The target was a DUF1311 domain-containing protein from Boseongicola sp., possibly a single domain of it, and the binder was an antibody Fv.

Target sequence: MRFLLILALGFLSPFPVKADALLLEDFAVFQGVSDVSKNATGRAEIVACLQGTKTPRSCIGLLVRSCEDDAVACEAREASIWEHYGYDIYLALRRSLGGPDWIDEAHRRIGAEMVARCETASNEAVTSCQLREAAGRALDLRFALVAP

Starting design: VH: EVKLHQSGAELVNPGASVKISCKAPGYTDPVDIIEWVKQRPGHGLEWIGEILIFLGKTNYNEKFKDKATFTADTSSNTAYMQLSSLTSDDSAVYYCAKIEVRYWGQGTTVTVSS VL: DIELTQSPSSMYASLGERVTITCKASQDIKGFVNWFQQKPGKSPKTLIYHANILLDGVPSRFSGSGSGQDYSLIISSLEFEDMGIYYCLQLYKLPLTFGGGTKLELK

This is the structural model for those sequences.
């Protein structure tokens, strides 16, 4: 299962040039309006949600639903939290596989595709797209990490 | 300040084995990796290896692959390092850490009697 | 293995002084550098993650910079509580490797 998911992520195969591990600023493509120091509580709430559900996608928007700011700010903040969480999962998955170059290139390509999909949205729709895309990637990575 | 909790200090004879525990407080995130680190005066810090608790996947520093063995109990979020065939060179402080998520254990001093 | 060379190995500095500690890698490590502080008899405390990300609860006088093989930890205005040993750590490739440390003492 993990190999099939990884092959789907890196469909066109081996590269003659060694790819480098992504930096946070290259992985987190929806660059942040959020204060990293404020994200620690929000991440803990999301992780607790994921632990208590059989439907992980129901945890998307968890923080937005209790947010007191406008929708754009709330969505951007939660999207940033999902991007940082996804990055930590990417690093763990990379380590689990022995740091193969193809995973780094796959996730660079995935990030570029995420940006392209959200570029056609209005500002309200843009932050909703960003939240959905950031959370979706994090959840796909989480599934890949824990799959047998 | 959140820290990993390690088992207590060990005074042991040469040739014995010791098992150090490292319990992660208040989290069950499967992405967490537990790193094991050795610190001796004059020898700096050395990475022993790591374990992904939920997967049981291990990566060892080649220098320690015949010395250290990692295991984990996912139900209690506890990682273990067993050090075997102890010699005086194994006398050190041993840390567990979640270096990427920034928590360190308090350290476990192992003293191998001469 | 990737070697990390810290400079200086030790230094004296005055309160309020700007302090810079450097870490040079034997190859490009792509910003995969953590910085941590260790006080005598205490466990390490991470300050900086991924070269320049300040951890929650770490004072804003700490910052990190650098790219490629050359990285720096900067304390903009030294406080008494900043005394201790500072280490860099690379996370780019296994095995993880540490710098030799920089001992920071009050002048």
């Amino acid at each position: 299962m993990r190999f099939l998911l990884i092959l789907a992520l890196g469909f066109l195969s081996p590269f003659p040039v060694k790819a480098d591990a992504l930096l946070l600023e290259d992985f987190a493509v929806f660059q942040g309006v959020s204060d990293v120091s404020k994200n620690a509580t929000g991440r803990a709430e999301i992780v607790a949600c994921l632990q208590g559900t059989k439907t992980p996608r129901s945890c998307i928007g968890l923080l937005v639903r209790s947010c007191e700011d406008d929708a754009v700010a709330c969505e951007a903040r939660e999207a940033s939290i999902w991007e940082h969480y996804g990055y930590d999962i990417y690093l763990a998955l990379r380590r689990s596989l022995g740091g193969p170059d193809w995973i780094d290139e796959a996730h660079r390509r995935i990030g570029a595709e995420m940006v392209a999909r959200c570029e056609t949205a209005s500002n309200e729709a843009v932050t909703s797209c960003q939240l959905r895309e950031a959370a979706g990637r994090a959840l796909d990575l989480r599934f890949a990490l824990v799959a047998p | 300040e959140v820290k990993l909790h390690q088992s207590g200090a060990e005074l042991v004879n040469p040739g014995a084995s010791v098992k150090i525990s490292c319990k992660a407080p208040g989290y069950t995130d499967p992405v967490d990796i537990i790193e094991w680190v050795k610190q001796r005066p004059g020898h700096g810090l050395e990475w022993i290896g790591e374990i992904l608790i939920f997967l049981g996947k291990t990566n060892y520093n080649e220098k320690f692959k015949d010395k250290a063995t990692f295991t984990a109990d996912t139900s209690s979020n506890t990682a273990y390092m067993q050090l075997s065939s102890l010699t005086s060179d194994d006398s050190a402080v041993y840390y567990c850490a979640k270096i990427e998520v920034r928590y360190w254990g308090q350290g476990t001093t192992v003293t191998v009697s001469s | 293995d990737i070697e990390l060379t810290q400079s200086p190995s030790s230094m004296y500095a005055s309160l309020g002084e700007r302090v810079t500690i450097t870490c040079k890698a034997s190859q490009d490590i792509k910003g995969f550098v953590n910085w941590f502080q260790q006080k005598p008899g205490k466990s390490p405390k991470t300050l900086i993650y991924h070269a320049n990300i300040l951890l929650d609860g770490v004072p804003s006088r700490f910052s990190g910079s650098g790219s490629g093989q050359d990285y720096s930890l900067i304390i903009s205005s030294l406080e008494f509580e900043d005394m201790g040993i500072y280490y860099c750590l690379q996370l780019y490739k296994l095995p993880l490797t540490f710098g030799g440390g920089t001992k920071l003492e009050l002048k």

Numbering is sequential along each chain and follows no antibody scheme. The site was largely helical. Target Arg95 lay among VH Glu35, Glu50 and Glu100 and VL Leu96. The VH loops also covered target Val47, Tyr85, Ile89, Ala92, Leu145 and Val146, while VL met the target loop from Asp20 to Leu23.

All structures described here, and every gain, loss or tie, were computational estimates rather than measurements.

## Mutant 1

VH Ile53Leu altered a CDR-H2 residue with no steady target contact. The variant's predicted affinity matched that of the starting design. Leucine found no lasting partner either, which probably explained the tie, although neighboring VH Phe54 now rested on target Val146. The substitution was not kept.

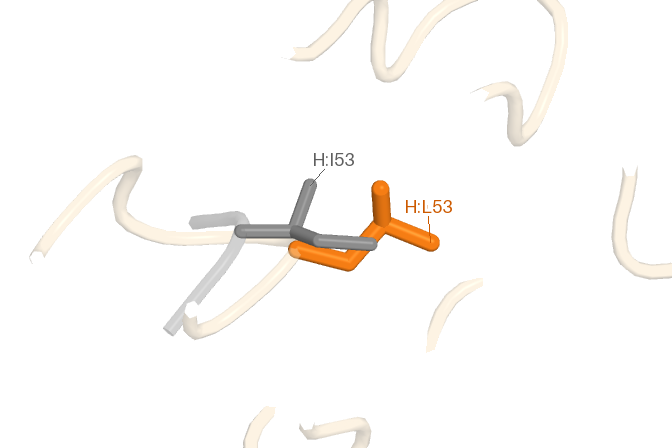
VH Ile53Leu is shown with the old side chain gray and the new one orange; target residues, blue in close-ups, are too distant to appear. Throughout, dashed lines are the polar contacts of just the one model drawn; the text counts only contacts that most of the models share.

## Mutant 2

VH Asp29Glu lengthened a CDR-H1 side chain that had formed a salt bridge with target Arg43, lain against Val47 and Tyr85, and hydrogen-bonded to Tyr85. Upon this substitution, the complex was predicted to form less readily, and aspartate stayed. The Fv could not be placed reliably. Because the charge was unchanged, the likely problem was fitting an extra methylene into this spot.

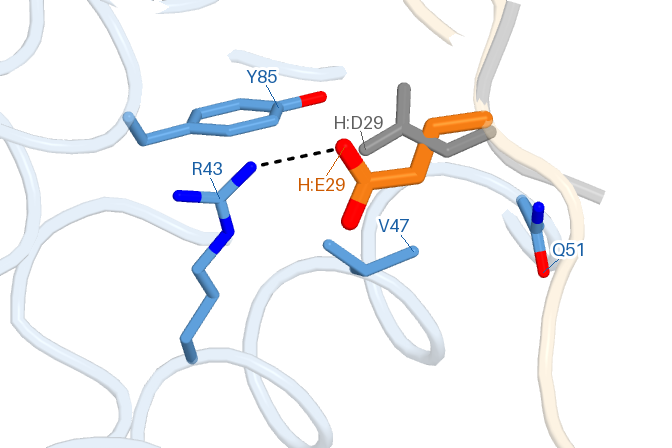
VH Asp29Glu is shown with target Arg43, Val47, Gln51 and Tyr85.

## Mutant 3

VL Lys93Arg replaced a CDR-L3 lysine that had no consistent partner. The computed verdict was an improved binder, which became the working design.

Arginine formed a salt bridge with target Asp101 and a hydrogen bond to the Gly99 backbone, despite lying near the like-charged Arg94. The pose shifted, bringing VH Val31 onto target Tyr85 and VL Phe32 onto target Arg94, while VL Lys30 lost target Asp20. The longer reach and additional hydrogen-bond donors of arginine plausibly allowed contacts that lysine had missed.

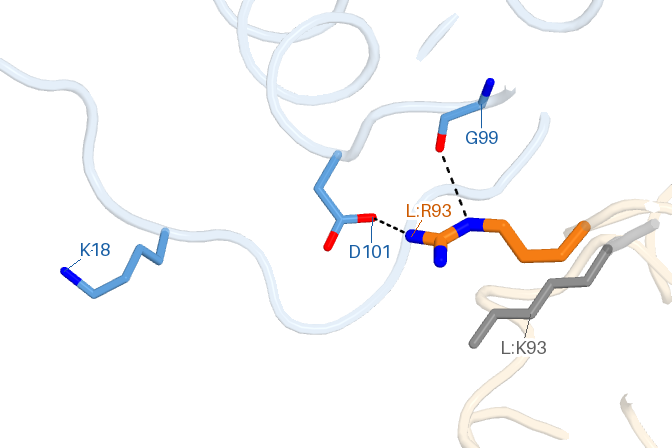
VL Lys93Arg is shown with target Lys18, Gly99 and Asp101.

## Mutant 4

VL Phe32Trp/Ile53Lys/Tyr92Lys spanned all three VL loops. Phe32 had touched target Leu22, Leu91 and Arg94, and Ile53 target Leu24; Tyr92 had hydrogen-bonded to target Asp101 and, through its backbone, Arg94. Modelled affinity was level with the working design, which was retained.

In a shifted pose, VL Trp32 hydrogen-bonded to target Asp104, VL Lys53 met target Phe27, and VL Lys92 paired with target Asp101. However, that lysine also sat near target Arg94, and VL Arg93 lost its bond to target Gly99, so gains and costs may have cancelled.

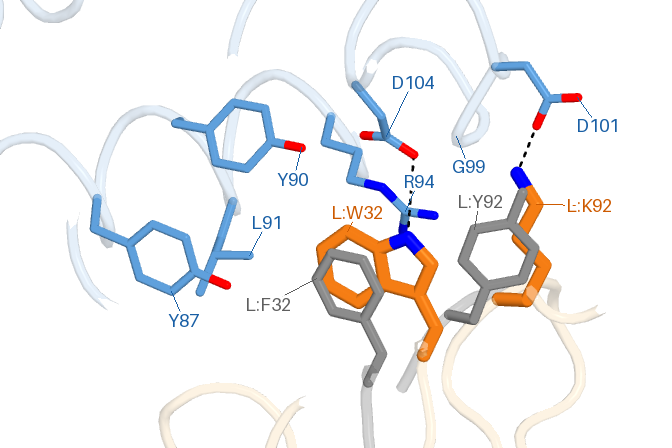
VL Phe32Trp/Tyr92Lys is shown with target residues including Leu91, Arg94, Asp101 and Asp104.

## Mutant 5

VH Leu52Arg was combined with VL Lys30Arg/Leu96Trp. VH Leu52 had grazed target Ala92 and Leu145, while VL Lys30 rested on target Leu22 and VL Leu96 on target Arg95. With these changes, the complex was expected to form far less readily, and none was kept. No dependable pose emerged. Added bulk or positive charge around target Arg95 was a possible cause, but no substitution was tested alone.

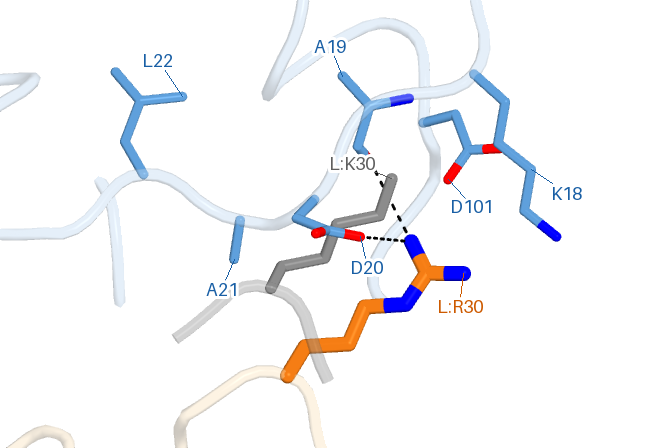
VL Lys30Arg is shown with target Lys18 through Leu22 and Asp101.

## Mutant 6

VH Asn59Asp was paired with VL Asp56Ser. The asparagine had brushed target Arg95, and VL Asp56 had formed a salt bridge with target Lys38. The predicted verdict was an equivalent binder, and the pair was set aside. VH Asp59 made no steady contact, whereas VL Ser56 hydrogen-bonded to target Asp35 and Ser37, apparently trading one polar attachment for another.

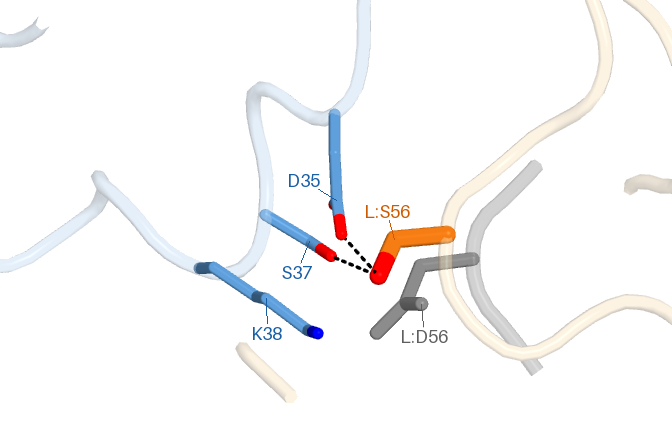
VL Asp56Ser is shown with target Asp35, Ser37 and Lys38.

## Mutant 7

VL Arg93Thr shortened the side chain that reached target Gly99 and Asp101. Predicted affinity decreased relative to the working design, so arginine remained. Threonine held no steady contact, and packing was also lost at target Leu22, Lys38 and Ser96. Together with the earlier lysine, this suggested a preference for arginine's combination of length and a guanidinium group.

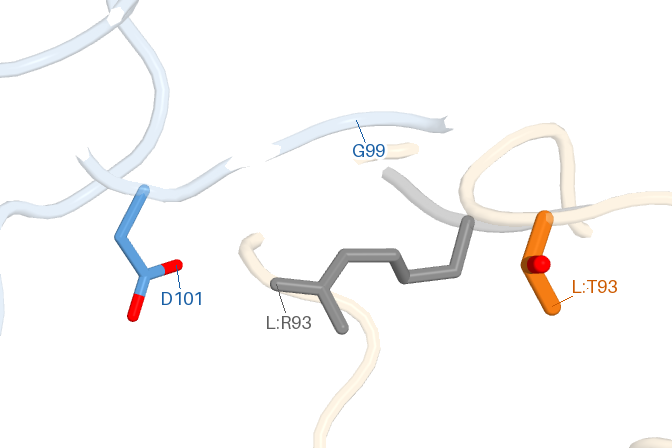
VL Arg93Thr is shown with target Gly99 and Asp101.

## Mutant 8

VH Val31Tyr accompanied VL His50Leu/Arg93Thr. VH Val31 had contacted target Tyr85, Asp88 and Ile89. VL His50 had touched target Leu24 and Tyr87 and bonded to the Leu22 backbone, and VL Arg93 had engaged target Gly99 and Asp101. Upon substitution, the modelled complex formed less readily, and the mutant was dropped.

VH Tyr31 extended to target Leu145 and hydrogen-bonded to Arg142, but VL Leu50 lacked the backbone bond and VL Thr93 again had no partner. The threonine, already unfavorable alone, could have accounted for the decline, leaving the tyrosine's value unresolved.

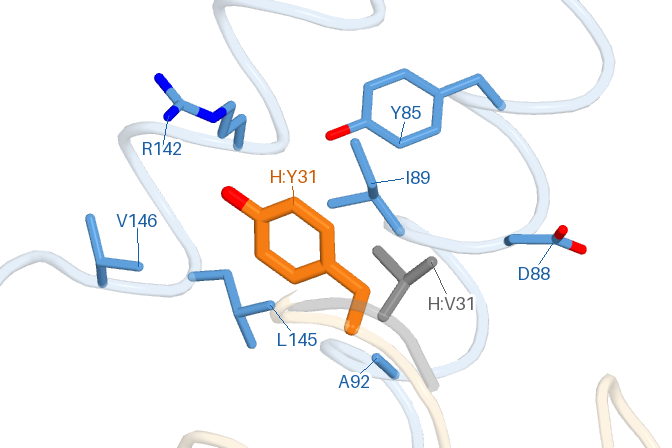
VH Val31Tyr is shown with target residues including Tyr85, Ile89, Arg142 and Leu145.

## Mutant 9

VH Pro30Asn/Arg102Leu was joined with VL Asp56Tyr. The proline had skimmed target Gln51, Tyr85, Arg142, Leu145 and Val146. Salt bridges had linked VH Arg102 to target Asp88 and VL Asp56 to target Lys38. The computed verdict was a severely impaired binder, which was discarded. Its pose was too uncertain to read. Neither salt bridge could have survived, but their loss could not be separated from the proline change.

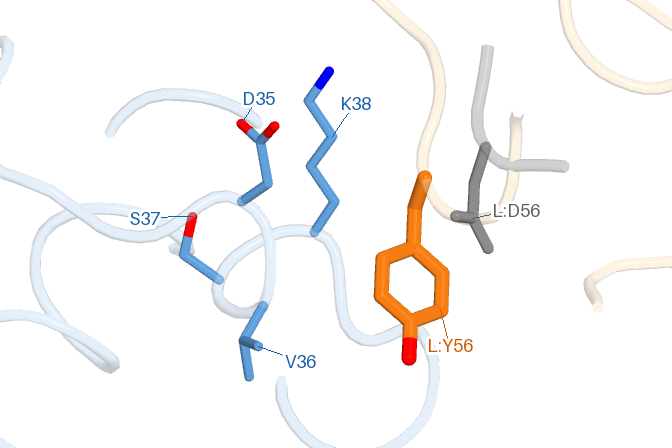
VL Asp56Tyr is shown with target Asp35, Val36, Ser37 and Lys38.

## Mutant 10

VH Arg102Gln came with VL Phe32Trp/Asn52Ser. The arginine had paired with target Asp88, the phenylalanine had lain on target Leu22, Leu91 and Arg94, and the asparagine had just reached target Glu25. The variant's computed affinity was about that of the working design, which stayed unchanged.

The pose moved, and VL Trp32 settled against target Tyr90, Leu91 and Arg94, while the other new residues made no lasting contact. The bridge to target Asp88 seemed either dispensable or compensated.

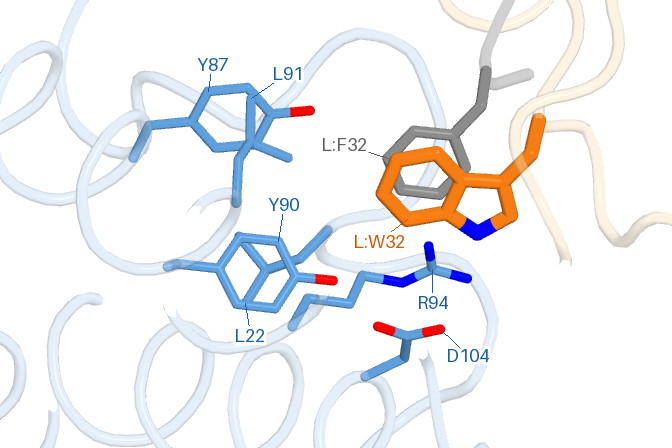
VL Phe32Trp is shown with target residues including Leu22, Tyr90, Leu91 and Arg94.

## Mutant 11

VH Tyr27Leu was combined with VL Tyr49Glu/Leu91Gln. VH Tyr27 had rested on target Ala44 and Val47, VL framework Tyr49 had covered target Leu24, and VL Leu91 had grazed target Arg94 and Arg95. The complex was then predicted to form much less readily, and the set was rejected. No trustworthy pose was available, so a penalty for placing glutamate against a hydrophobic leucine remained conjecture.

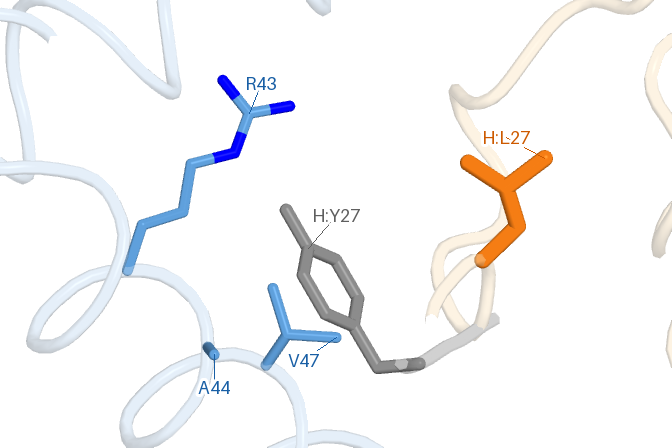
VH Tyr27Leu is shown with target Arg43, Ala44 and Val47.

## Mutant 12

VH Asp29Ser was paired with VL Leu96Met. The aspartate had bridged to target Arg43 and touched Val47, and the leucine had flanked target Arg95. The predicted verdict was a greatly impaired binder, and both original residues stayed. The binding geometry was unresolved. The earlier glutamate result made VH position 29 a suspect, although methionine might also have contributed.

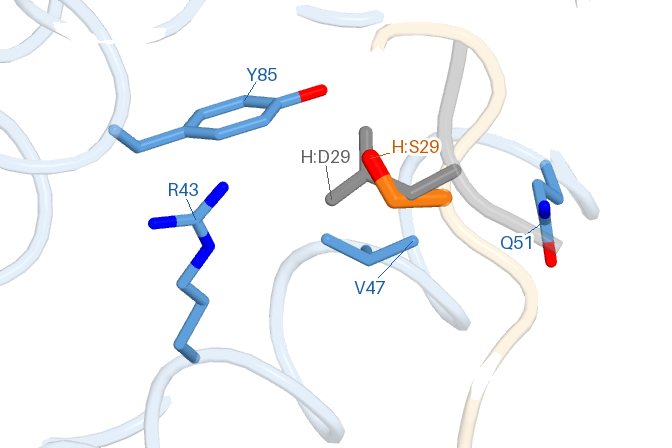
VH Asp29Ser is shown with target Arg43, Val47, Gln51 and Tyr85.

## Mutant 13

VH Pro30Val accompanied VL Ile53Lys. The proline had made only glancing contacts, including with target Arg142, Leu145 and Val146, and the isoleucine had leaned on target Leu24. Predicted affinity increased, and both substitutions entered the working design.

VH Val30 now packed against target Arg142, Leu145 and Val146, whereas VL Lys53 only brushed target Glu25. Better filling of that largely nonpolar patch by valine was the likelier explanation, though no mutant isolated it.

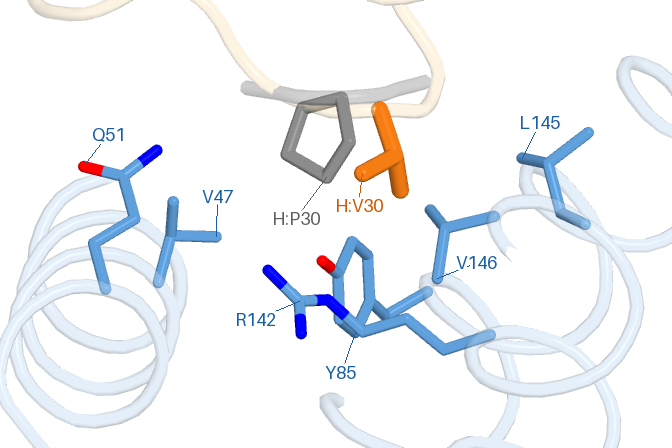
VH Pro30Val is shown with target residues including Tyr85, Arg142, Leu145 and Val146.

## Mutant 14

VH Glu50Met/Phe54Met/Ile99Leu replaced, respectively, a salt-bridge partner of target Arg95, a ring resting on target Val146, and a residue at the edge of target Asp88. Upon these substitutions, the complex was expected to form more readily, and all were carried forward.

VH Met50 lay along target Arg95, VH Met54 grazed target Gln51, and VH Leu99 had no steady partner. The pose shifted so that VH Leu55 met target Val146 and VH Lys57 bonded to the target Leu145 backbone, while VH Arg102 lost its bridge to target Asp88. With other glutamates still pairing with target Arg95, nonpolar packing may have served better than another charge, but the gain belonged to the whole set.

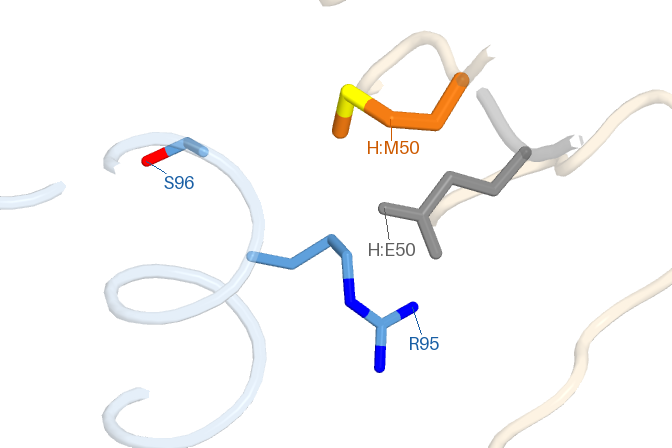
VH Glu50Met is shown with target Arg95 and Ser96.

## Mutant 15

VH Asp29Ala/Val31Leu/Met50Phe shrank one side chain and enlarged two. The aspartate had touched target Val47 and hydrogen-bonded to Tyr85, the valine had met target Ile89, and the methionine target Arg95. The modelled verdict was a strongly impaired binder, which was not adopted.

VH Leu31 and Phe50 kept those partners, but VH Ala29 only skimmed target Gln51. In the altered pose, VH Tyr27, Thr28 and Val30 lost contacts with target Val47, Gln51 and Arg142, respectively. This fitted a role for the aspartate in seating CDR-H1, without excluding an effect of the added bulk.

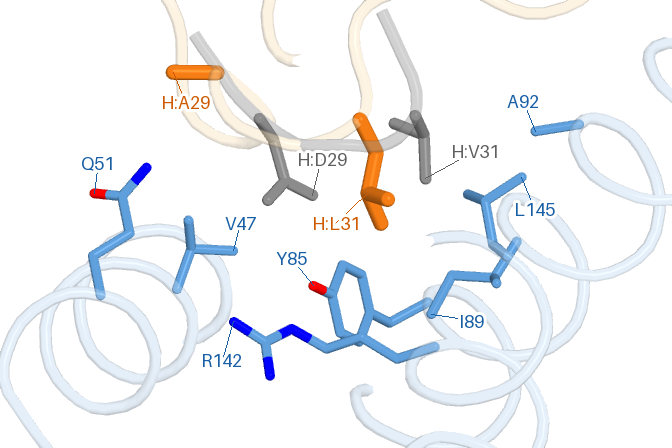
VH Asp29Ala/Val31Leu is shown with target residues including Val47, Gln51, Tyr85 and Ile89.

## Mutant 16

VH Tyr27Leu was combined with VL Leu91Asp/Tyr92Leu. VH Tyr27 had touched target Val47 and hydrogen-bonded to Gln51. VL Leu91 had brushed target Arg94 and Arg95, and the VL Tyr92 backbone had bonded to target Arg94. Computed affinity rose relative to the working design, and all three were kept.

VL Leu92 preserved the backbone bond, but neither VH Leu27 nor VL Asp91 made steady contact. VH Glu100 lost its bridge to target Arg95, and VL Arg93 approached the like-charged target Lys18. These contacts did not explain the gain. The result did show that VH Tyr27Leu, also part of mutant 11, could be tolerated in another setting.

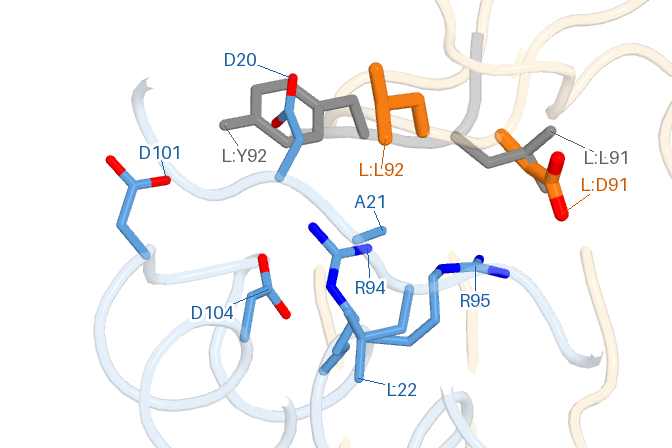
VL Leu91Asp/Tyr92Leu is shown with target residues including Asp20, Arg94, Arg95 and Asp101.

## The resulting design

Mutant 16 was the best design overall, with a confidently modelled interface and far better predicted binding than the start. It carried VH Tyr27Leu/Pro30Val/Glu50Met/Phe54Met/Ile99Leu and VL Ile53Lys/Leu91Asp/Tyr92Leu/Lys93Arg.

Final design: VH: EVKLHQSGAELVNPGASVKISCKAPGLTDVVDIIEWVKQRPGHGLEWIGMILIMLGKTNYNEKFKDKATFTADTSSNTAYMQLSSLTSDDSAVYYCAKLEVRYWGQGTTVTVSS VL: DIELTQSPSSMYASLGERVTITCKASQDIKGFVNWFQQKPGKSPKTLIYHANKLLDGVPSRFSGSGSGQDYSLIISSLEFEDMGIYYCLQDLRLPLTFGGGTKLELK

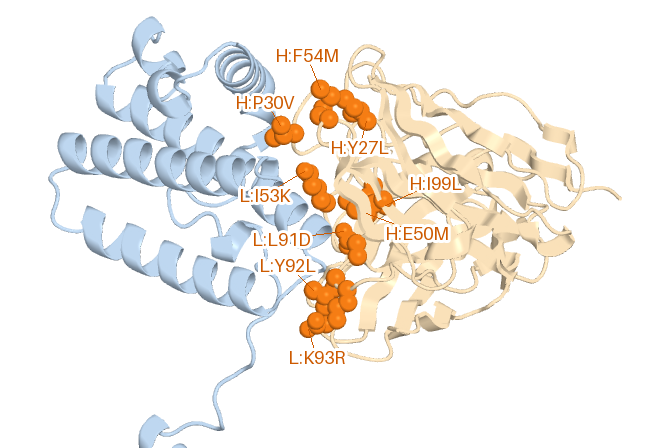
The final complex is shown with the target pale blue, the binder pale orange, and side chains that differ from the start as orange spheres.

## What the target wanted

The predictions favored enclosing target Arg95 with a carboxylate, VH Glu35, and nonpolar side chains: VH Ile33 and Met50 and VL Leu94 and Leu96. They also favored modest aliphatic residues, VH Val30, Val31 and Leu55, over target Ile89, Leu145 and Val146. An aromatic residue at VL position 32 covered target Leu91, and mutants carrying tryptophan there did no better than phenylalanine.

The clearest single-residue preferences were aspartate at VH position 29, beside target Tyr85, and arginine at VL position 93, although the latter's bridge to target Asp101 was absent from the final model. VL position 92 bonded through its backbone and accepted varied side chains.

The predictions argued against lengthening or removing the carboxylate of VH Asp29 and against threonine at VL position 93. Replacing VL Leu96 or Tyr49 also looked risky, though only combined substitutions supported that warning. Preserving every salt bridge was unnecessary, since several disappeared as predicted binding improved.